Designing a minibinder against a rhodanese domain-containing protein

The target is a bacterial rhodanese domain-containing protein.

Target sequence: MTGDISREELKAKMGRGDEFVLVDALSSEHYGSSHLPGATNLPYEFVDEAESLLPDKDAEIVVYCMNVDCEASTEEARELEGMGYRNVRHYAEGKQDWMRAGLPVEGKRASERSRL

Starting binder sequence: QLFDFDAEFIKFLPYAIKKIREKIKRNPNLDDEDLIFFIYFNVDFYIAMFKRKLRKKLKKLLKQ

Structure prediction before any mutation:
């Protein structure tokens, strides 16, 4: 159930309108600046509050952060699995990979720097 | 300003420095911009780990 998801697989899920929850593990400042379309923010420091944001333990959840060096999403995915979330996927290459591919983002800086 | 976050962050600084040194060692051709991005986002994670620990401790104290 758990495992990595590629940029292309995630893009395809969005294009099909698949039901899943996209979770940005970065700080609220980074999330507010830019985030993947439709992402909700669960900063790692708040991971213990996951049930209020993610009430369905069977939902498909995709977690990401900035890039392959960002440990927040790896550790958050692990913590969610430990809390009983059964279908956690990890977009390890994260927001940097998404933006470098020219894909759109949301947030305060989305219209100013679509590639960042 | 407040005691809590800055003082507790200093306790995690040796771990952050260790991780930065490991990154440089494993990636000898790392340029300055890549290193800055690594520091910026990985230090954020170490701060978040620390904040999570504090939140758990405070919730325990306030439960009474």
């Amino acid at each position: 159930m758990t495992g990595d998801i590629s940029r292309e697989e995630l893009k395809a899920k969005m294009g099909r309108g698949d039901e899943f929850v996209l979770v940005d593990a970065l700080s609220s400042e980074h999330y507010g600046s830019s985030h993947l379309p439709g992402a909700t923010n669960l900063p790692y420091e708040f991971v213990d509050e996951a049930e209020s944001l993610l009430p369905d333990k069977d939902a498909e959840i995709v977690v990401y952060c900035m890039n392959v060096d960002c440990e927040a999403s790896t550790e958050e995915a692990r913590e969610l699995e430990g809390m009983g979330y059964r279908n956690v996927r990890h977009y390890a290459e994260g927001k940097q990979d998404w933006m470098r591919a020219g894909l759109p983002v949301e947030g305060k800086r989305a219209s100013e720097r679509s590639r960042l | 300003q407040l005691f809590d976050f800055d003082a507790e962050f200093i306790k995690f600084l040796p771990y952050a420095i260790k991780k930065i040194r490991e990154k440089i060692k494993r990636n000898p051709n790392l340029d300055d911009e890549d290193l800055i991005f690594f520091i910026y986002f990985n230090v954020d994670f170490y701060i978040a780990m620390f904040k999570r620990k504090l939140r758990k401790k405070l919730k325990k104290l306030l439960k009474q």

All structures and binding effects described here are computed predictions, not measurements.

Trial 1, F38R/F45Y/Y46V, gives a predicted loss. In the starting binder, F38 rests on target D69, F45 nestles among target Y44, E71, A72 and E75, and Y46 grazes E71. The variant cannot be placed reliably on the target, and no single change can be blamed.

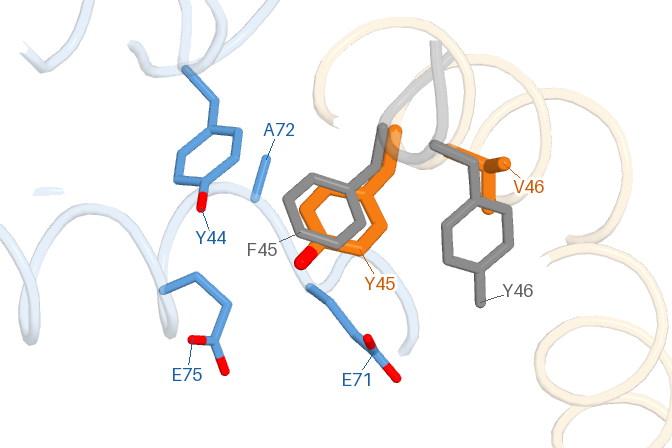
F45Y/Y46V beside target Y44, E71, A72 and E75, with old side chains gray, new ones orange and target residues blue. These views use one predicted model apiece and draw its polar contacts as dashes; the text counts only contacts that most of the models share.

Trial 2 makes R52N, also a predicted loss. The arginine, on the binder's second helix, hydrogen bonds to target Y44, lies along Y44, E45 and V47, and forms salt bridges with D48 and E79. The new pose is uncertain, but short, neutral asparagine probably lacks the reach and charge for this acidic patch.

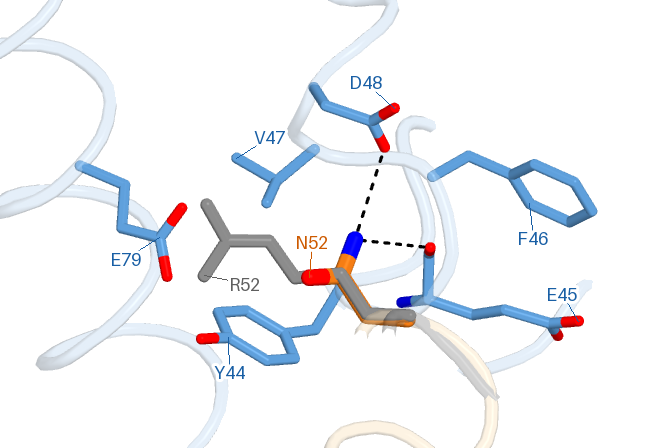
R52N with target Y44, E45, V47, D48 and E79.

In trial 3, F37Q/F41I/F45R brings a large predicted loss. Binder F37 only brushes target Q96, but F41 leans on target H30 and M66, and F45 on the patch around Y44. No dependable pose emerges. Removing so much aromatic surface may cost more than arginine can recover from nearby acids.

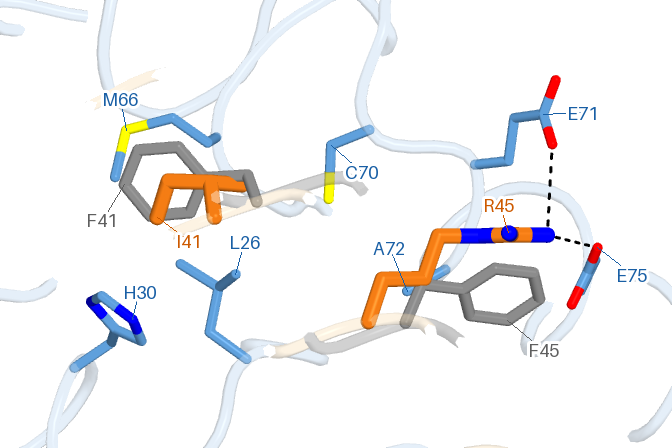
F41I/F45R with target H30, M66, E71, A72 and E75.

Trial 4 tests F45L alone, and the result is a predicted loss. Leucine keeps the position hydrophobic, yet the binder's placement becomes uncertain. This suggests that the surface formed by target Y44, E71, A72 and E75 prefers phenylalanine's broad, flat ring.

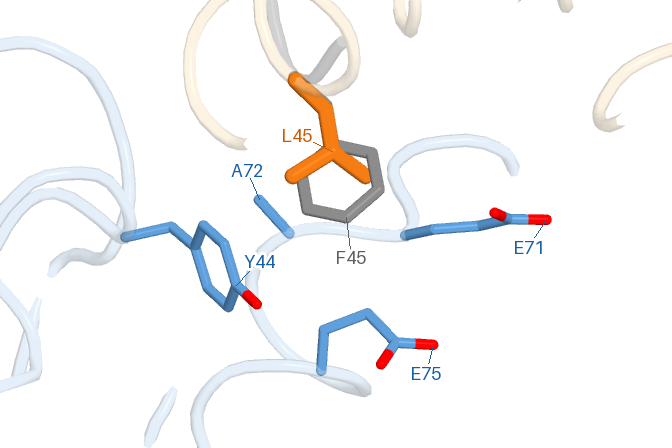
F45L with target Y44, E71, A72 and E75.

Trial 5, A48V, produces a large predicted loss. The binder's alanine sits against target Y44. There may be no room for a branched valine, which also suits helices less well, though there is no reliable structure to confirm either idea.

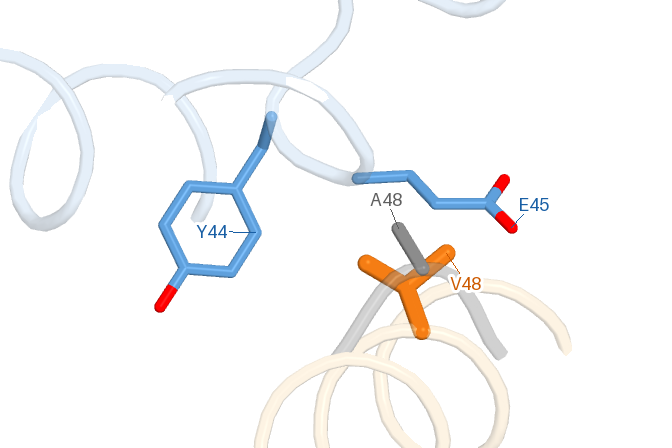
A48V beside target Y44 and E45.

With F38Y in trial 6, predicted binding is essentially unchanged. Either ring rests on target D69, and the added hydroxyl appears to offer little. The starting sequence remains the working design.

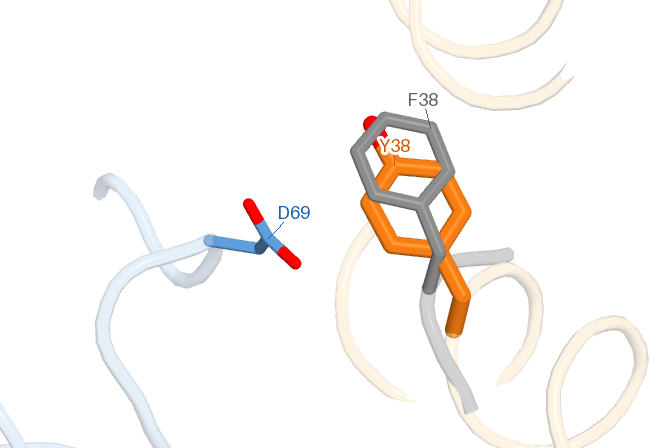
F38Y beside target D69.

Trial 7 makes N42Q, for a large predicted gain. The asparagine hardly reaches target D69, C70 and E71, whereas glutamine hydrogen bonds to the backbone of D69. Its extra methylene probably brings the amide within range. Elsewhere, binder Y40 gains a hydrogen bond to target H30, and binder K51 a salt bridge to target E45. N42Q enters the working design.

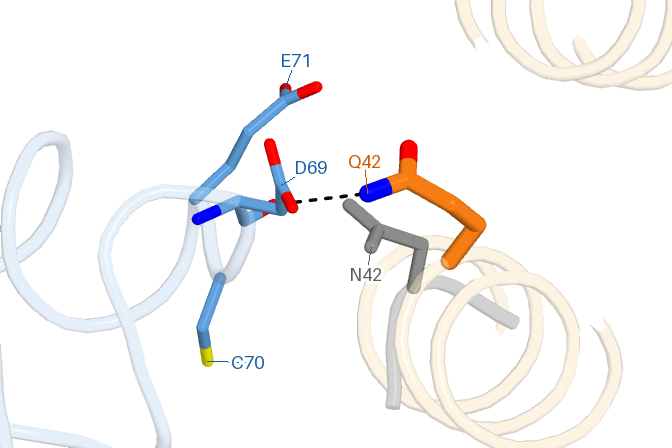
N42Q with target D69, C70 and E71.

Trial 8, N27R/F41Q/D44E, yields a predicted gain. Binder loop position 27, previously without steady contact, now forms a salt bridge with target D69. Q41 trades the ring's packing on target L26, H30 and M66 for a hydrogen bond to N67. E44 hydrogen bonds to target H30, which the shorter aspartate only grazed.

Meanwhile, binder K23 switches from target D69 to E71, binder K19 loses its salt bridge to E71, and binder Y40 loses its bond to H30. The new polar contacts plausibly outweigh the lost ones, though their contributions cannot be separated. All three changes are kept.

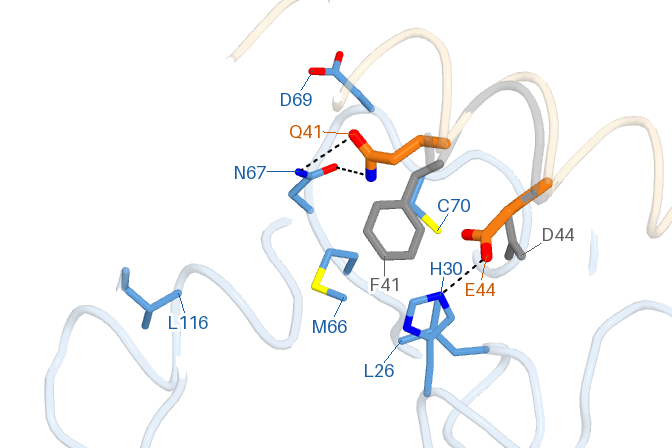
F41Q/D44E with target L26, H30, M66, N67 and D69.

In trial 9, K23L/K51A/R55K/K59N leads to a predicted loss. The binder gives up salt bridges from K23 to target E71, from K51 to target E45, and from R55 and K59 to target E49. K55 still lies against target F46, and binder F37 picks up target L116, but packing apparently cannot replace the charge pairing.

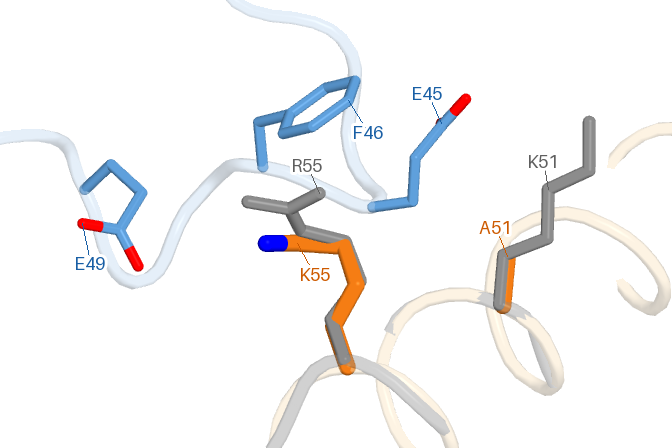
K51A/R55K with target E45, F46 and E49.

Trial 10 combines R27L/A48D/M49W/K59R and suffers a large predicted loss. Binder positions 27 and 59 lose their salt bridges to target D69 and E49, respectively, while the new aspartate sits close to target E45, where like charges probably repel. The tryptophan meets target Y44 more fully than methionine does, without rescuing the combination.

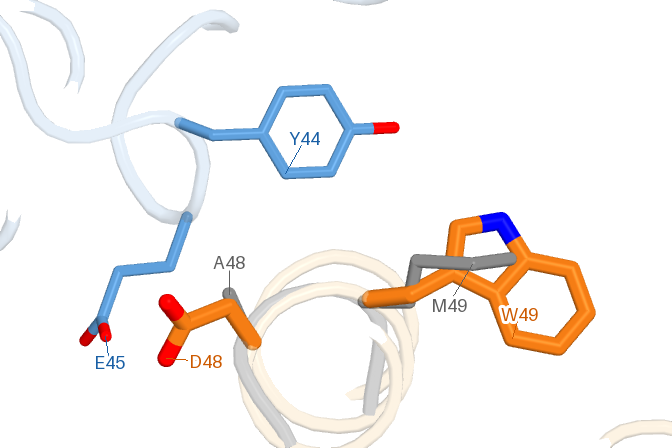
A48D/M49W beside target Y44 and E45.

Trial 11, Q41E, is a predicted loss. The hydrogen bond to target N67 survives, but binder K51 loses its salt bridge to target E45. Since glutamate and glutamine are similar in shape, the likely problem is added negative charge near target D69.

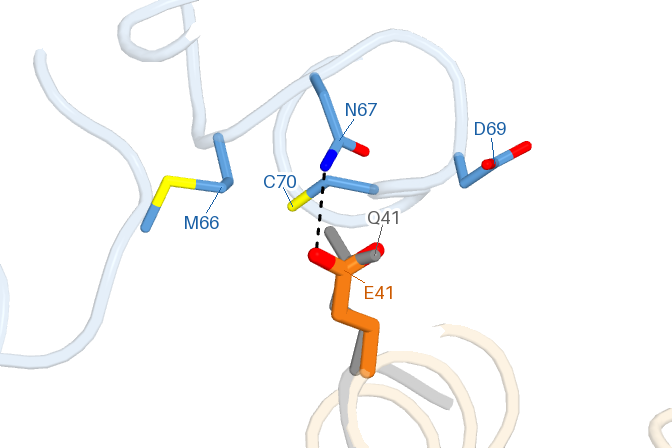
Q41E with target M66, N67, D69 and C70.

For trial 12, Q42D/M49Q/R52Y, the prediction is a loss. Binder D42 no longer bonds to the backbone of target D69. Y52 preserves much of the arginine's packing and hydrogen bonds to target E79, but cannot form the salt bridges to D48 and E79. These sacrifices seem to outweigh new contacts, including binder Q49 against target Y44 and binder K23 bonding to the D69 backbone.

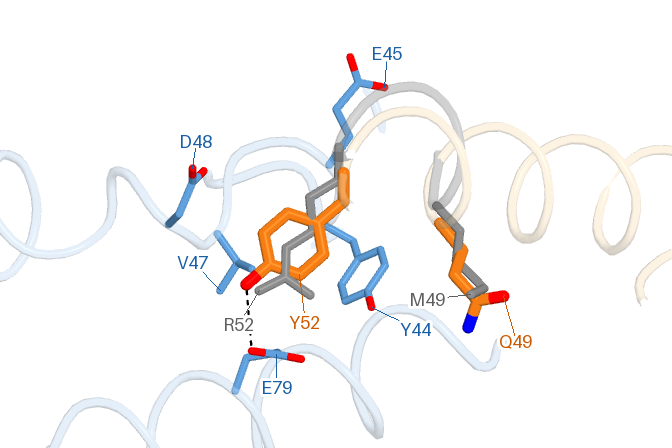
M49Q/R52Y with target Y44, E45, V47, D48 and E79.

Trial 13 introduces R27K/F38Y/K51Y/K56E, with a predicted loss. Binder positions 27 and 38 keep their contacts with target D69. Y51 lies on target E45 and F46 without the lysine's salt bridge, and E56 lets go of target D48. Binder R52 also loses its bridge to D48 and some packing, although binder R55 and K59 now pair with D48. Reduced positive charge and the disturbance of R52 may both contribute.

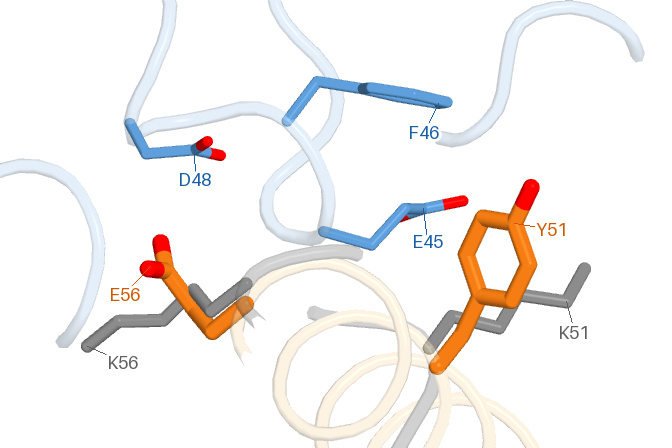
K51Y/K56E with target E45, F46 and D48.

Trial 14, F3L/D6T/F38L/Y40K, gives a predicted gain. Binder positions 3 and 6 have no steady target contact before or after. L38 rests on target D69 as phenylalanine did, and K40 gives up a faint touch on target H30. Binder K23 and Q41 now settle against D69, with K23 regaining its salt bridge there. A closer fit around D69 or a more positive binder could explain the gain, but no change is isolated. All four join the working design.

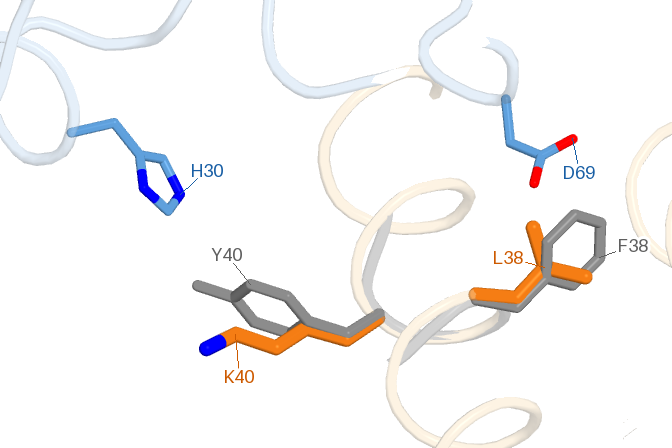
F38L/Y40K with target H30 and D69.

In trial 15, R52I/R55V/K59H causes a large predicted loss. Of the arginine's network, I52 retains only packing on target Y44, while V55 and H59 lose hold of target F46 and E49. The binder shifts, making new contacts that include target R113 and L116 but losing others, such as Q41's bond to target N67. The basic residues probably help anchor the original pose.

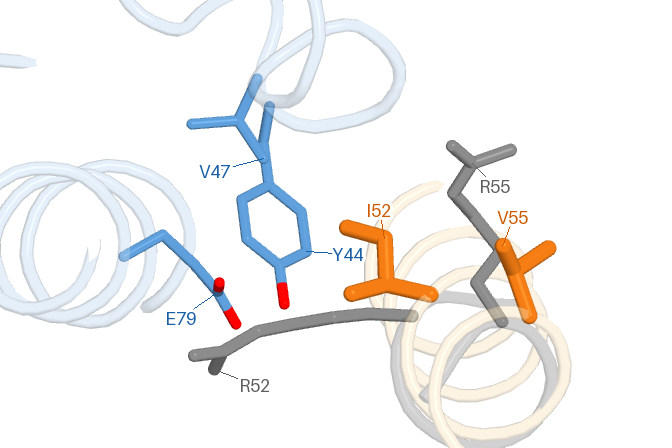
R52I/R55V with target Y44, V47 and E79, the old binder overlaid on the new pose.

Trial 16 makes A16V/Q41E/Q42N/L61E, and a large predicted loss follows. Binder positions 16 and 61 stay clear of steady contact. E41 lies on target M66 instead of bonding to N67, and N42 loses the bond to the target's D69 backbone. This agrees with the earlier single changes, which favor glutamine at both positions.

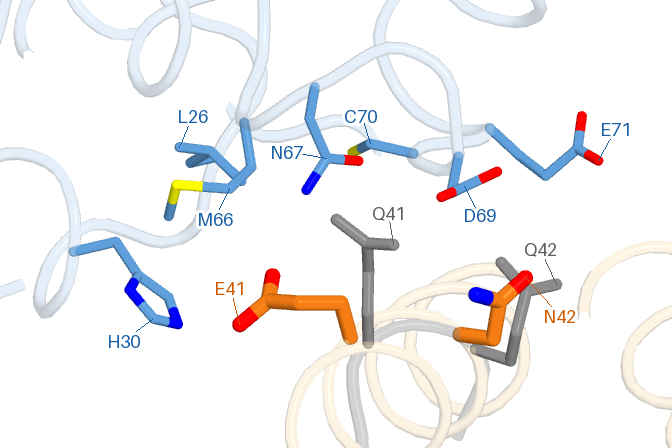
Q41E/Q42N with target M66, N67, D69, C70 and E71.

Trial 17, L62K, leaves predicted binding about the same. Neither side chain steadily touches the target, and a new salt bridge from binder R55 to target E45 brings no evident benefit. The change is not kept.

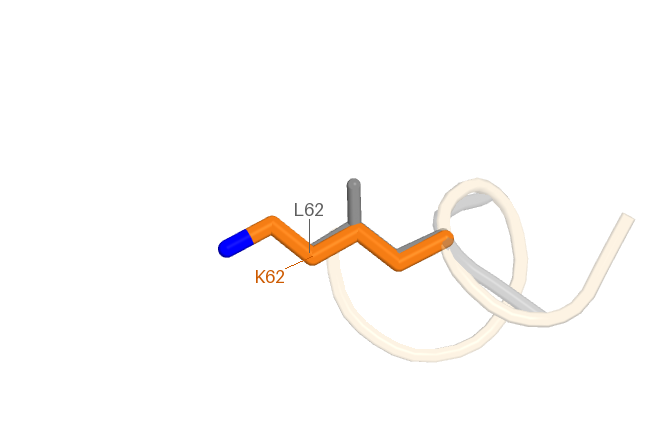
L62K, with no target residue near enough to draw.

The best design is the one from trial 14, carrying F3L/D6T/N27R/F38L/Y40K/F41Q/N42Q/D44E. It shows a large predicted gain over the start and a confidently modelled interface.

Final binder sequence: QLLDFTAEFIKFLPYAIKKIREKIKRRPNLDDEDLIFLIKQQVEFYIAMFKRKLRKKLKKLLKQ

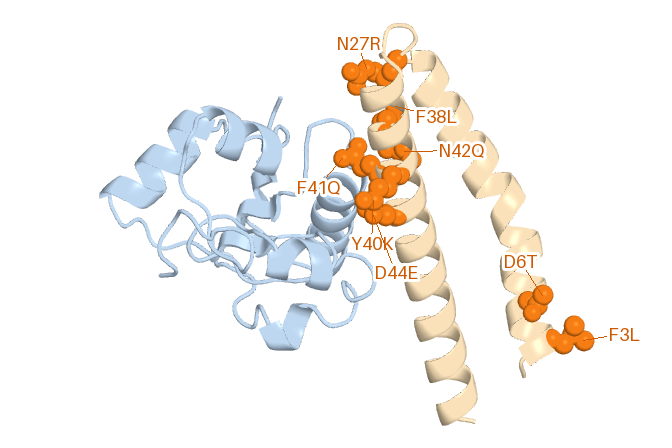
The final complex, with the target pale blue, the binder pale orange and side chains that differ from the start as orange spheres.

The predictions favor a binder that meets this acidic surface with long, positive side chains. Binder R52 is central, combining packing around target Y44 with salt bridges to D48 and E79. Binder K51 and K59 pair with target E45 and E49, binder R55 and K56 rest on target F46 and D48, and binder K23 and R27 converge on target D69, though these residues were changed only in groups.

They also favor neutral glutamines at binder positions 41 and 42, bonding to target N67 and the D69 backbone, with N42Q the clearest single gain. Binder E44 bonds to target H30, so an acid can fit where it has a suitable partner. Against target Y44, the binder does best with phenylalanine at 45 and a small alanine at 48, while position 38 appears more tolerant. The things to avoid are acids at binder positions 41, 42 and 48, a shorter side chain at 42, added bulk at 48, and stripping away the basic residues that face the target's acids.